Designing an antibody Fv against a RelE/StbE family toxin

The surface this antibody covers is mostly helical, with strand and loop residues alongside, and it mixes aromatic and aliphatic side chains with polar and charged ones. It belongs to a bacterial addiction module toxin of the RelE/StbE family. All structures and binding outcomes here come from computation, not measurement.

Target sequence: MRTIEYTTQFKRDYKREIKGKYKAVFSNLFIEIIDTLARDEPLAAKHRDHALSNNWQDHRDCHIKPDLVLIYRKPDRQTLQLVRLGSHSELSL

Starting design: VH: QVQLVQSGAEVKKPGASVKVSCKASGYTSELSSDNWVRQAPGQGLEWMGEIRALFGDIYYDEKFQGRVTMTRDTSISTAYMELSRLRSDDTAVYYCARLIYSLRRSRWYWGQGTTVTVSS VL: DIQMTQSPSFLSASVGDRVTITCRASQSDSDNFAWYQQKPEKAPKRLIYKASTLASGVPSRFSGSGSGTEFTLTISSLQPEDFATYYCQQYSLGSVTFGQGTKLEIK

The predicted pose of the binder on its target:
């Protein structure tokens, strides 16, 4: 299981989202997705986990909900880094 | 398996404070939260608050805000709940409960409870 | 804050009976809903989580259903060891609410 790290911007994103319309997600689903990623297990297809390219090389995008996006990376074999969290609009996607 | 062992029973006078400890043994995870729940004699379960491991988020129920402090010492796998300005109606069994998130199933583990008696 | 109203408060039934306990939330929110069993002088034990998922080691006679604001716990064939108080719980980030409890006694 990977060690979980997060960026300063992720912490700000997280604090915003736990007060928003997806508050209920943080009770269980959010943490289950992070656990799955940290164990290098596949997410269910509905989460649309995929690699990003170009400006986001090394990063991946998955959908906790259709408009709640987690951007993350695995910079080495022992690390899961949480980079961004938010709607497509908030992340300018 | 995770076991939660709480500190022993306490007898306190009104106005004092109590600090209950909850030590986890066995598997631990960054994907966990420690909850404190109390139960007065003959009464139902009353949630007091939680502290989450991942971001250190702390949430207190409104009725305990200002009197309760929850902390963790990860080096010894121990959570603490401190309740100040005790009153007789704080007499209860205090439980710690740890939720450990998992892909396949989330699991709750409960401590054995700590009886706190507040009397003159 | 979410208020949880549990009914009935007290239930008397015979071994083999089907029993149903209902819990209503004041707000429609998530399926992060659980049912607990507590026996005298013991810590609560989780039976059901996510409204309908059976916890590990819990007998299949227990089941949960519901969504939105109304949830039920059903025991399909009551056994002598099912004497207990049952609590519903709604869990969300920073807010956990328990119902008032249902004391189940066997006739």
């Amino acid at each position: 299981m990977r060690t979980i790290e997060y960026t300063t911007q992720f912490k700000r994103d997280y604090k915003r989202e736990i007060k928003g319309k997806y508050k209920a997600v943080f009770s269980n689903l959010f943490i289950e997705i992070i656990d799955t990623l940290a164990r290098d297990e596949p997410l269910a297809a509905k989460h649309r986990d995929h690699a990003l390219s170009n400006n986001w090389q090394d990063h991946r995008d998955c959908h906790i909900k259709p408009d709640l996006v987690l951007i993350y990376r695995k910079p080495d074999r022992q690390t899961l880094q949480l980079v961004r969290l938010g709607s497509h609009s908030e992340l300018s996607l | 398996q995770v076991q939660l062992v709480q500190s022993g029973a306490e007898v306190k006078k009104p106005g004092a404070s109590v600090k209950v400890s909850c030590k986890a043994s066995g598997y631990t995870s960054e994907l966990s939260s420690d909850n404190w729940v109390r139960q007065a004699p003959g009464q139902g379960l009353e949630w007091m608050g939680e502290i989450r491991a991942l971001f250190g988020d702390i949430y207190y129920d409104e009725k305990f805000q200002g009197r309760v402090t929850m902390t963790r010492d990860t080096s010894i796998s121990t959570a603490y709940m401190e309740l100040s300005r005790l009153r007789s109606d704080d007499t209860a069994v205090y439980y710690c409960a740890r939720l450990i998130y998992s892909l396949r199933r989330s699991r709750w583990y409960w401590g054995q409870g700590t009886t706190v008696t507040v009397s003159s | 804050d979410i208020q949880m109203t549990q009914s009935p408060s007290f239930l008397s039934a015979s071994v083999g009976d089907r029993v149903t306990i209902t819990c209503r939330a004041s707000q429609s929110d998530s399926d992060n809903f659980a049912w607990y069993q507590q026996k005298p002088e013991k810590a609560p034990k989780r039976l059901i989580y996510k409204a309908s998922t059976l916890a590990s080691g819990v007998p299949s006679r227990f089941s949960g259903s519901g969504s939105g604001t109304e949830f039920t716990l059903t025991i399909s064939s009551l056994q002598p060891e099912d004497f207990a108080t049952y609590y519903c719980q709604q869990y969300s980030l920073g807010s956990v609410t328990f119902g008032q409890g249902t004391k189940l006694e066997i006739k």

Numbering runs sequentially along each chain and follows no antibody scheme. Binder residues are marked heavy or light, and all others belong to the target. CDR-H1 to H3 and CDR-L1 to L3 are the binding loops of the two chains. Each step mutates the best design so far and is compared with it.

Step 1. Heavy Glu30 to Ile, in CDR-H1, is weighed against the starting design, and its predicted binding is about the same. The glutamate only grazes target Ile4, whereas isoleucine packs against it. Meanwhile heavy Phe55 loses contact with target Phe30, which may offset the gain. The mutation is not kept.

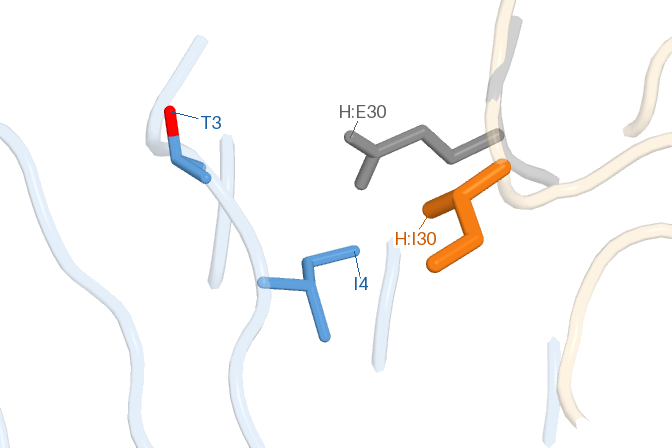
Heavy Glu30 to Ile beside target Thr3 and Ile4, with the old side chain gray, the new one orange and target residues blue. Only one of the repeated predictions is pictured each time, with dashes for its possible hydrogen bonds; the text goes by what most predictions agree on, which may be fewer bonds.

Step 2. Heavy Ser29 to Tyr with heavy Tyr101 to Val: the prediction is better binding. In CDR-H1, the serine hardly reaches target Met1, while the longer tyrosine lies against Met1 and Arg39 and hydrogen bonds to Asp35. In CDR-H3, valine gives up a hydrogen bond to the Ser27 backbone but still packs against Ile31 and adds Glu32. Heavy Leu103 loses its backbone bond to Asp35. Either mutation could be responsible for the gain, and both are carried forward.

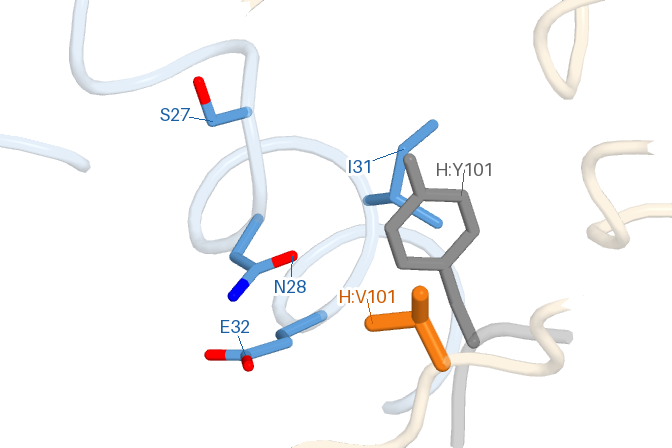
Heavy Tyr101 to Val, with target Ser27, Asn28, Ile31 and Glu32.

Step 3. Light Ser92 to Leu is set against the best design so far, and its computed binding is essentially indistinguishable. This CDR-L3 serine brushes target Ser27, and leucine merely brushes Ala24 as well, so the added hydrophobic bulk seems to find little to bury. Heavy Tyr29 also loses its contacts with Met1 and Asp35. The serine stays.

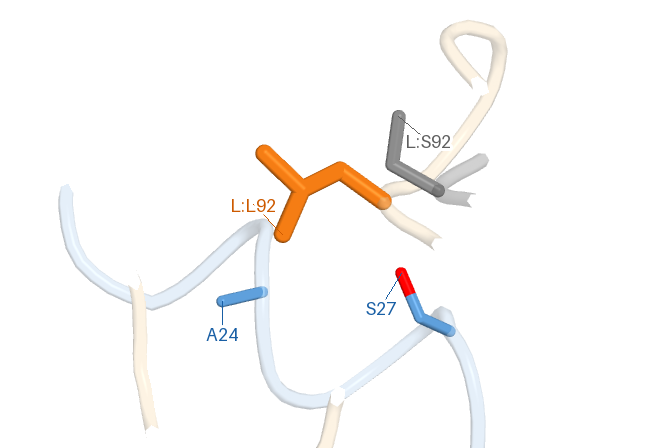
Light Ser92 to Leu, with target Ala24 and Ser27.

Step 4. Heavy Asp57 to Gly with heavy Val101 to Ala is predicted to make a far poorer binder. Beforehand, the CDR-H2 aspartate hydrogen bonds to and rests against target Tyr14, and the valine meets Ile31 and Glu32. Both mutations trim away contacting atoms, a plausible cause, but the variant cannot be placed reliably on the target, so its contacts are unknown. Neither is kept.

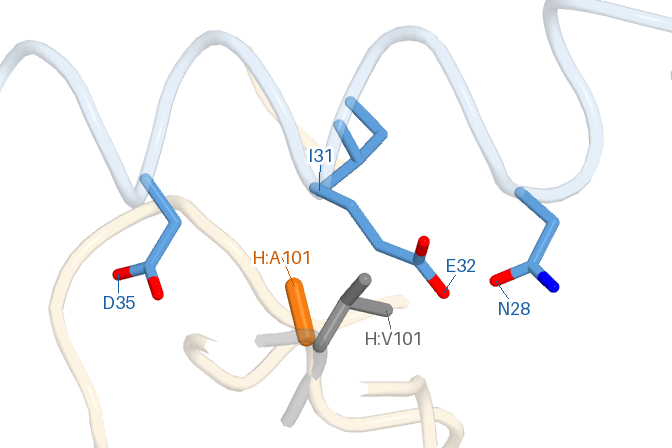
Heavy Val101 to Ala, with target Asn28, Ile31, Glu32 and Asp35.

Step 5. Heavy Phe55 to Asn is compared with the best design so far, and its modelled binding is judged far worse. The CDR-H2 phenylalanine nestles among target Tyr6, Phe10, Lys11 and Tyr14. With asparagine, no dependable binding arrangement emerges. A small polar amide probably cannot replace a ring in such aromatic surroundings, and the phenylalanine stays.

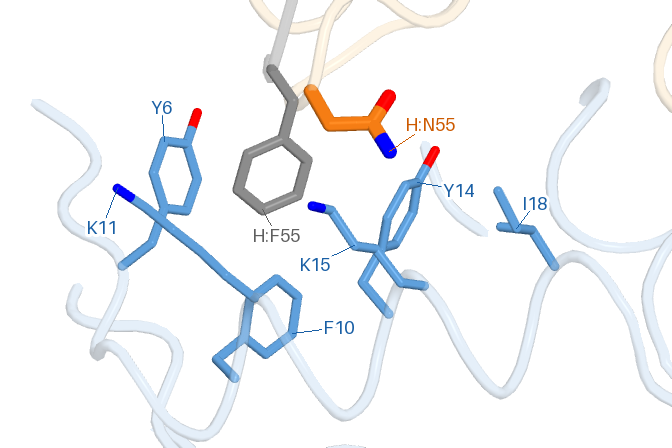
Heavy Phe55 to Asn, with target Tyr6, Phe10, Lys11, Tyr14, Lys15 and Ile18.

Step 6. Heavy Glu30 to Met with heavy Asp57 to Ile: the computed verdict is worse. Methionine packs against target Ile4, which the glutamate only skims. Isoleucine stays against Tyr14, but its side chain cannot make the aspartate's hydrogen bond. That lost bond is a reasonable suspect, although the pair does not isolate it. Both mutations are dropped.

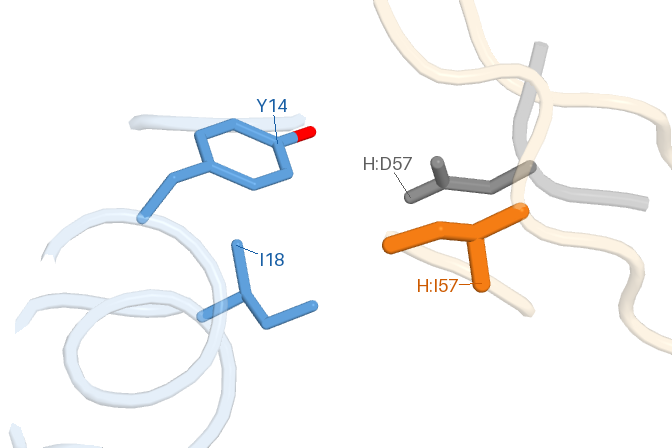
Heavy Asp57 to Ile, with target Tyr14 and Ile18.

Step 7. Heavy Tyr29 to Asn with heavy Arg52 to Ile is set against the best design so far, and its predicted binding is inferior. Asparagine loses the tyrosine's hold on target Asp35 and Arg39 and scarcely reaches Met1. In CDR-H2, isoleucine loses the arginine's hydrogen bond to the Phe26 backbone and only grazes Tyr14. Heavy Asp57 also trades its Tyr14 hydrogen bond for a salt bridge with Lys15. Either site could account for the decline, and neither mutation is kept.

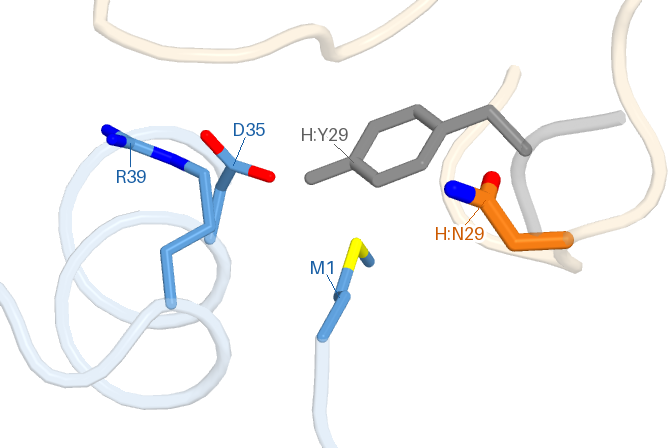
Heavy Tyr29 to Asn, with target Met1, Asp35 and Arg39.

Step 8. Heavy Arg52 to Lys is predicted to leave binding about unchanged. Where arginine hydrogen bonds to the backbone of target Phe26, lysine bonds to that of neighboring Ser27. Both are long, positively charged donors, which may explain why either serves this stretch of backbone. The arginine is retained.

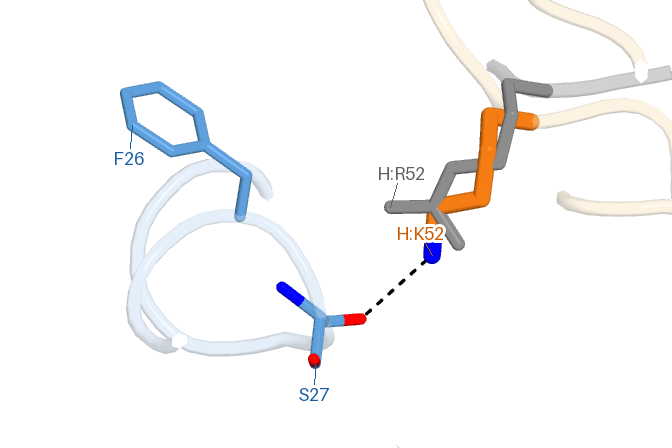
Heavy Arg52 to Lys, with target Phe26 and Ser27.

Step 9. Heavy Asp57 to Thr is weighed against the best design so far, and its computed binding is worse. Threonine makes no lasting target contact, so both the hydrogen bond and the packing with Tyr14 disappear. Farther off, heavy Tyr29 lets go of Met1 and Asp35. This single mutation suggests that polarity alone is insufficient here, and that the carboxylate's shape or charge matters. The aspartate stays.

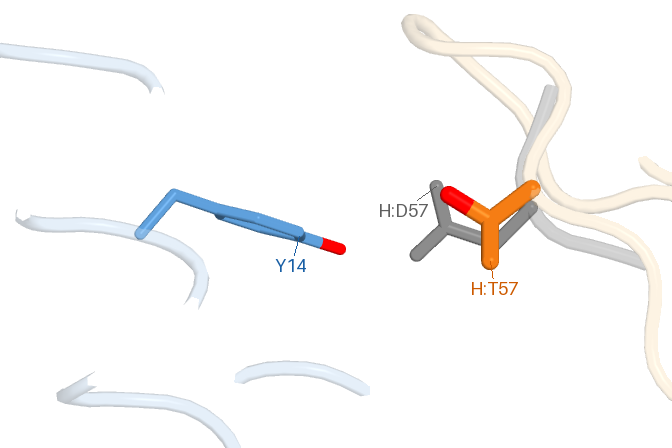
Heavy Asp57 to Thr, with target Tyr14.

Step 10. Heavy Arg104 to Lys with light Ser92 to Glu: the prediction is better binding. The CDR-H3 arginine only brushes target Glu41, and lysine has no persistent partner. The new glutamate turns a glancing contact with Ser27 into a hydrogen bond. Nearby, light Asn32 gains a hydrogen bond to Asn28, and light Leu93 settles against Phe26. The contacts point toward the light chain, but neither mutation is tested alone. Both are carried forward.

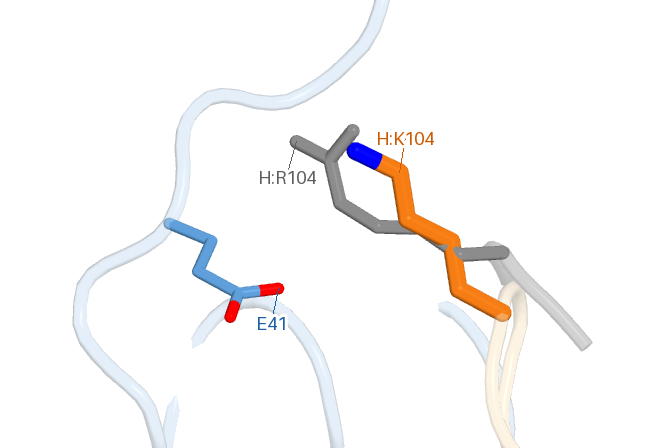
Heavy Arg104 to Lys, with target Glu41.

Step 11. Light Asn32 to Ser with light Tyr91 to Leu is set against the best design so far, and its modelled binding is inferior. In CDR-L1, the shorter serine loses the hydrogen bond to target Asn28 and just skims Ser27. In CDR-L3, leucine swaps a faint contact with Asn28 for one with Ser27. Light Glu92 and light Leu93 also lose their hydrogen bonds to Ser27, so the pair appears to loosen a polar network. Both are discarded.

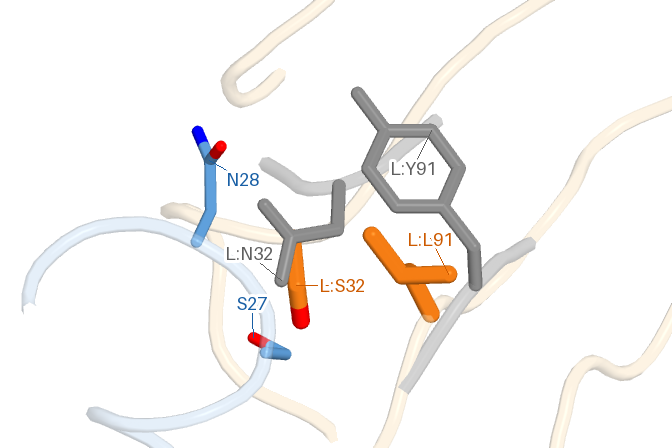
Light Asn32 to Ser and light Tyr91 to Leu, with target Ser27 and Asn28.

Step 12. Heavy Ile58 to Pro with light Asn32 to Tyr is predicted to make a better binder. Tyrosine replaces the hydrogen bond to target Asn28 with packing and reaches on to bond with Glu32. Heavy position 58 has no stable target contact either way, though proline may restrain CDR-H2. Heavy Glu50 gains a hydrogen bond to Ser27 as light Glu92 loses its own, and heavy Arg52 shifts its backbone partner from Phe26 to Lys23. The credit cannot be divided, and both mutations are carried forward.

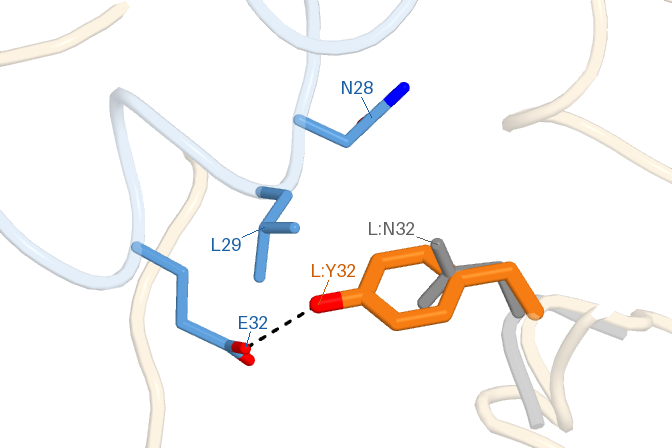
Light Asn32 to Tyr, with target Asn28, Leu29 and Glu32, and the old binder laid onto the new pose.

Step 13. Heavy Arg52 to Ile, now alone, is compared with the best design so far, and its predicted binding is far worse. Arginine hydrogen bonds to target Ser27 and the Lys23 backbone while lying against Phe26. Isoleucine offers only packing, against Ile18, Phe26 and Ser27. Heavy Glu50 loses its bond to Ser27, and heavy Asp57 leaves Tyr14 for Lys15, echoing step 7. The positive side chain may therefore also organize its acidic neighbors. The arginine stays.

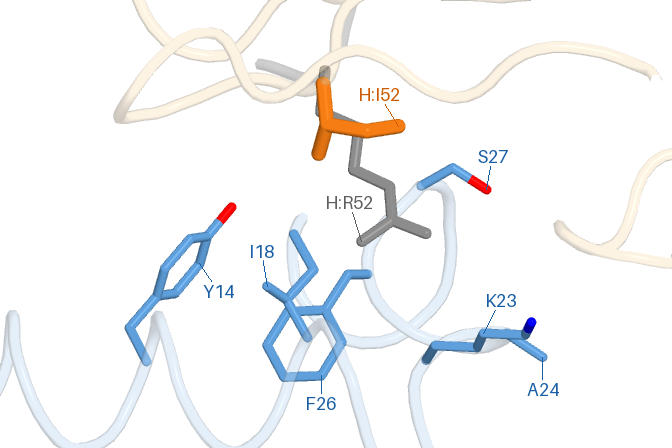
Heavy Arg52 to Ile, with target Tyr14, Ile18, Lys23, Ala24, Phe26 and Ser27.

Step 14. Light Ala55 to Asp: the computed verdict is better. Neither side chain at this CDR-L2 position engages the target consistently, and the only contact change is that heavy Val101 stops packing against Glu32. The contacts do not explain the improvement. The aspartate is carried forward.

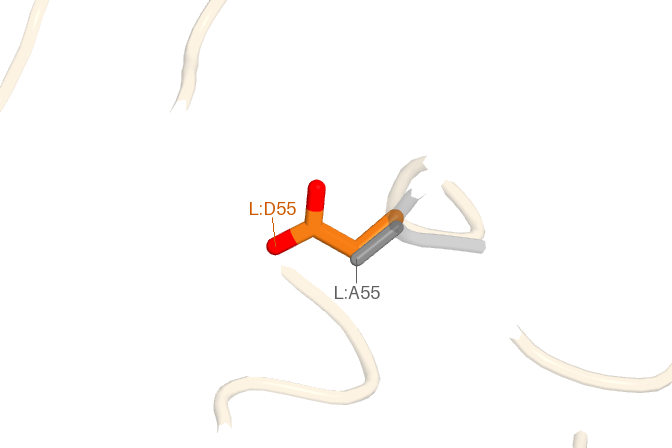
Light Ala55 to Asp, with no target residue near enough to draw.

Step 15. Heavy Tyr59 to Trp with heavy Val101 to Met is set against the best design so far, and its predicted binding is far inferior. The CDR-H2 tyrosine covers target Lys23 and Ala24, but tryptophan keeps only Ala24. Valine meets Asn28 and Ile31, but methionine keeps only Ile31. Heavy Arg52 also loses Ser27, and heavy Leu31 loses Met1. Larger side chains touching less suggest a poor fit at one or both sites. Neither is kept.

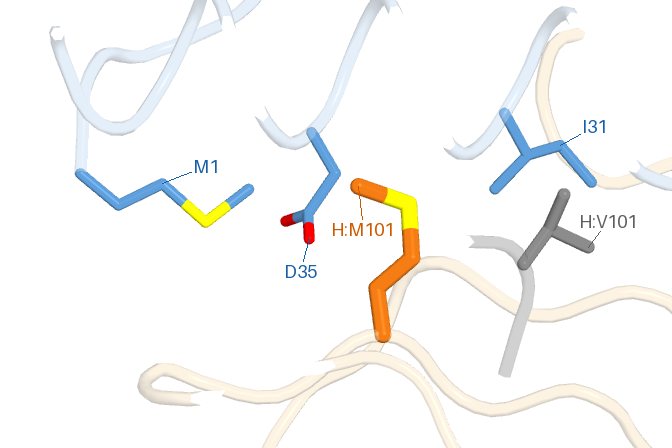
Heavy Val101 to Met, with target Met1, Ile31 and Asp35, and the old binder laid onto the new pose.

Step 16. Heavy Leu54 to Phe with heavy Arg105 to Asp is predicted to make a much poorer binder. The CDR-H2 leucine sits against target Ile4, Phe30 and Ile31; phenylalanine adds Tyr6 and Leu82 but gives up Ile31. The CDR-H3 arginine forms a salt bridge with Glu41 and lies against Arg39 despite their like charges, whereas aspartate holds neither. The lost salt bridge, crowding by the ring, or both could be responsible. Both mutations are dropped.

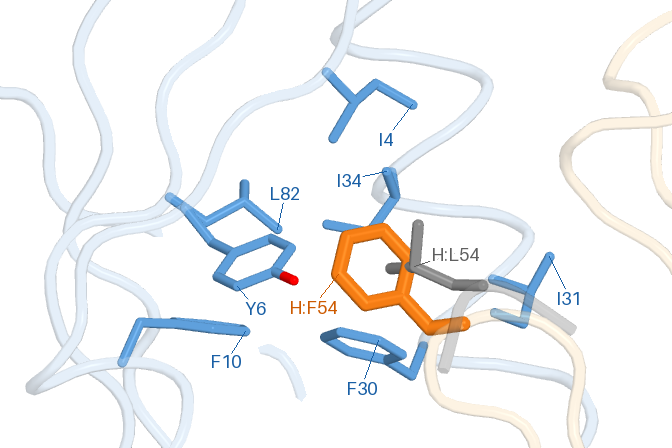
Heavy Leu54 to Phe, with target Ile4, Tyr6, Phe10, Phe30, Ile31, Ile34 and Leu82.

Step 17. Light Glu92 to Val with light Gly94 to Trp is weighed against the best design so far, and its computed binding is far worse. The glutamate lightly touches target Ala24, Val25 and Leu29, and the glycine grazes Ala24. The variant yields no trustworthy complex to inspect. Tryptophan might lack room, or CDR-L3 might need glycine's flexibility, but the valine could also contribute. Neither is kept.

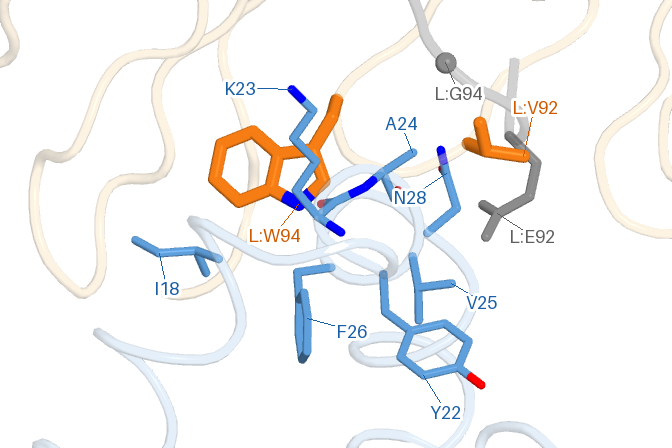
Light Glu92 to Val and light Gly94 to Trp, laid onto the earlier design's pose, with target residues including Lys23, Ala24, Val25 and Phe26.

The best design overall is the one from step 14. It carries heavy Ser29 to Tyr, heavy Ile58 to Pro, heavy Tyr101 to Val and heavy Arg104 to Lys, along with light Asn32 to Tyr, light Ala55 to Asp and light Ser92 to Glu. It is predicted to bind far better than the start, and its interface is modelled with confidence.

Final design: VH: QVQLVQSGAEVKKPGASVKVSCKASGYTYELSSDNWVRQAPGQGLEWMGEIRALFGDPYYDEKFQGRVTMTRDTSISTAYMELSRLRSDDTAVYYCARLIVSLKRSRWYWGQGTTVTVSS VL: DIQMTQSPSFLSASVGDRVTITCRASQSDSDYFAWYQQKPEKAPKRLIYKASTLDSGVPSRFSGSGSGTEFTLTISSLQPEDFATYYCQQYELGSVTFGQGTKLEIK

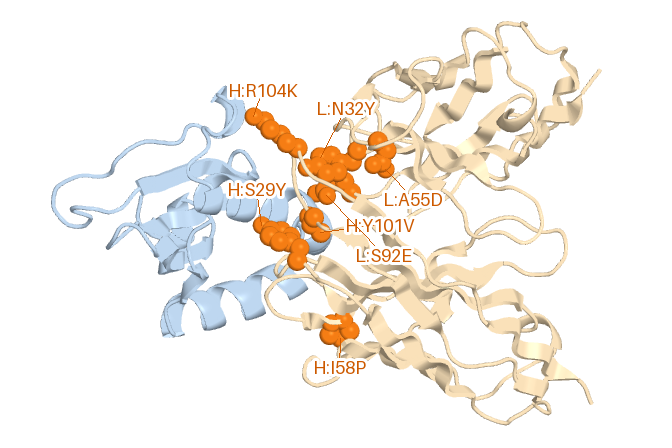
The whole final complex, with the target pale blue, the binder pale orange and side chains that differ from the start as orange spheres.

The predictions favor a binder anchored by CDR-H2, where single mutations give the clearest evidence. They favor an aromatic ring at heavy 55, among target Tyr6, Phe10 and Tyr14, and aspartate at heavy 57 to bond with Tyr14. At heavy 52 they favor a long, positive hydrogen bond donor facing the stretch from Lys23 to Ser27.

Other preferences rest on paired mutations or contacts alone. Aliphatic side chains at heavy 31, 54 and 101 surround target Ile31. Tyrosines at heavy 29 and light 32 combine packing with hydrogen bonds to Asp35 and Glu32, respectively, while light Lys50 pairs with Glu32 and heavy Arg105 with Glu41. Aspartate at light 55 is favored on its own, for no evident reason at the interface.

The predictions argue against a small polar residue at heavy 55 and against trading the hydrogen bonds of heavy 52 or 57 for hydrophobic contact. Less certainly, they discourage extra bulk at heavy 54, 59 and 101 or light 94, and they show no gain from simply making heavy 30 or light 92 hydrophobic.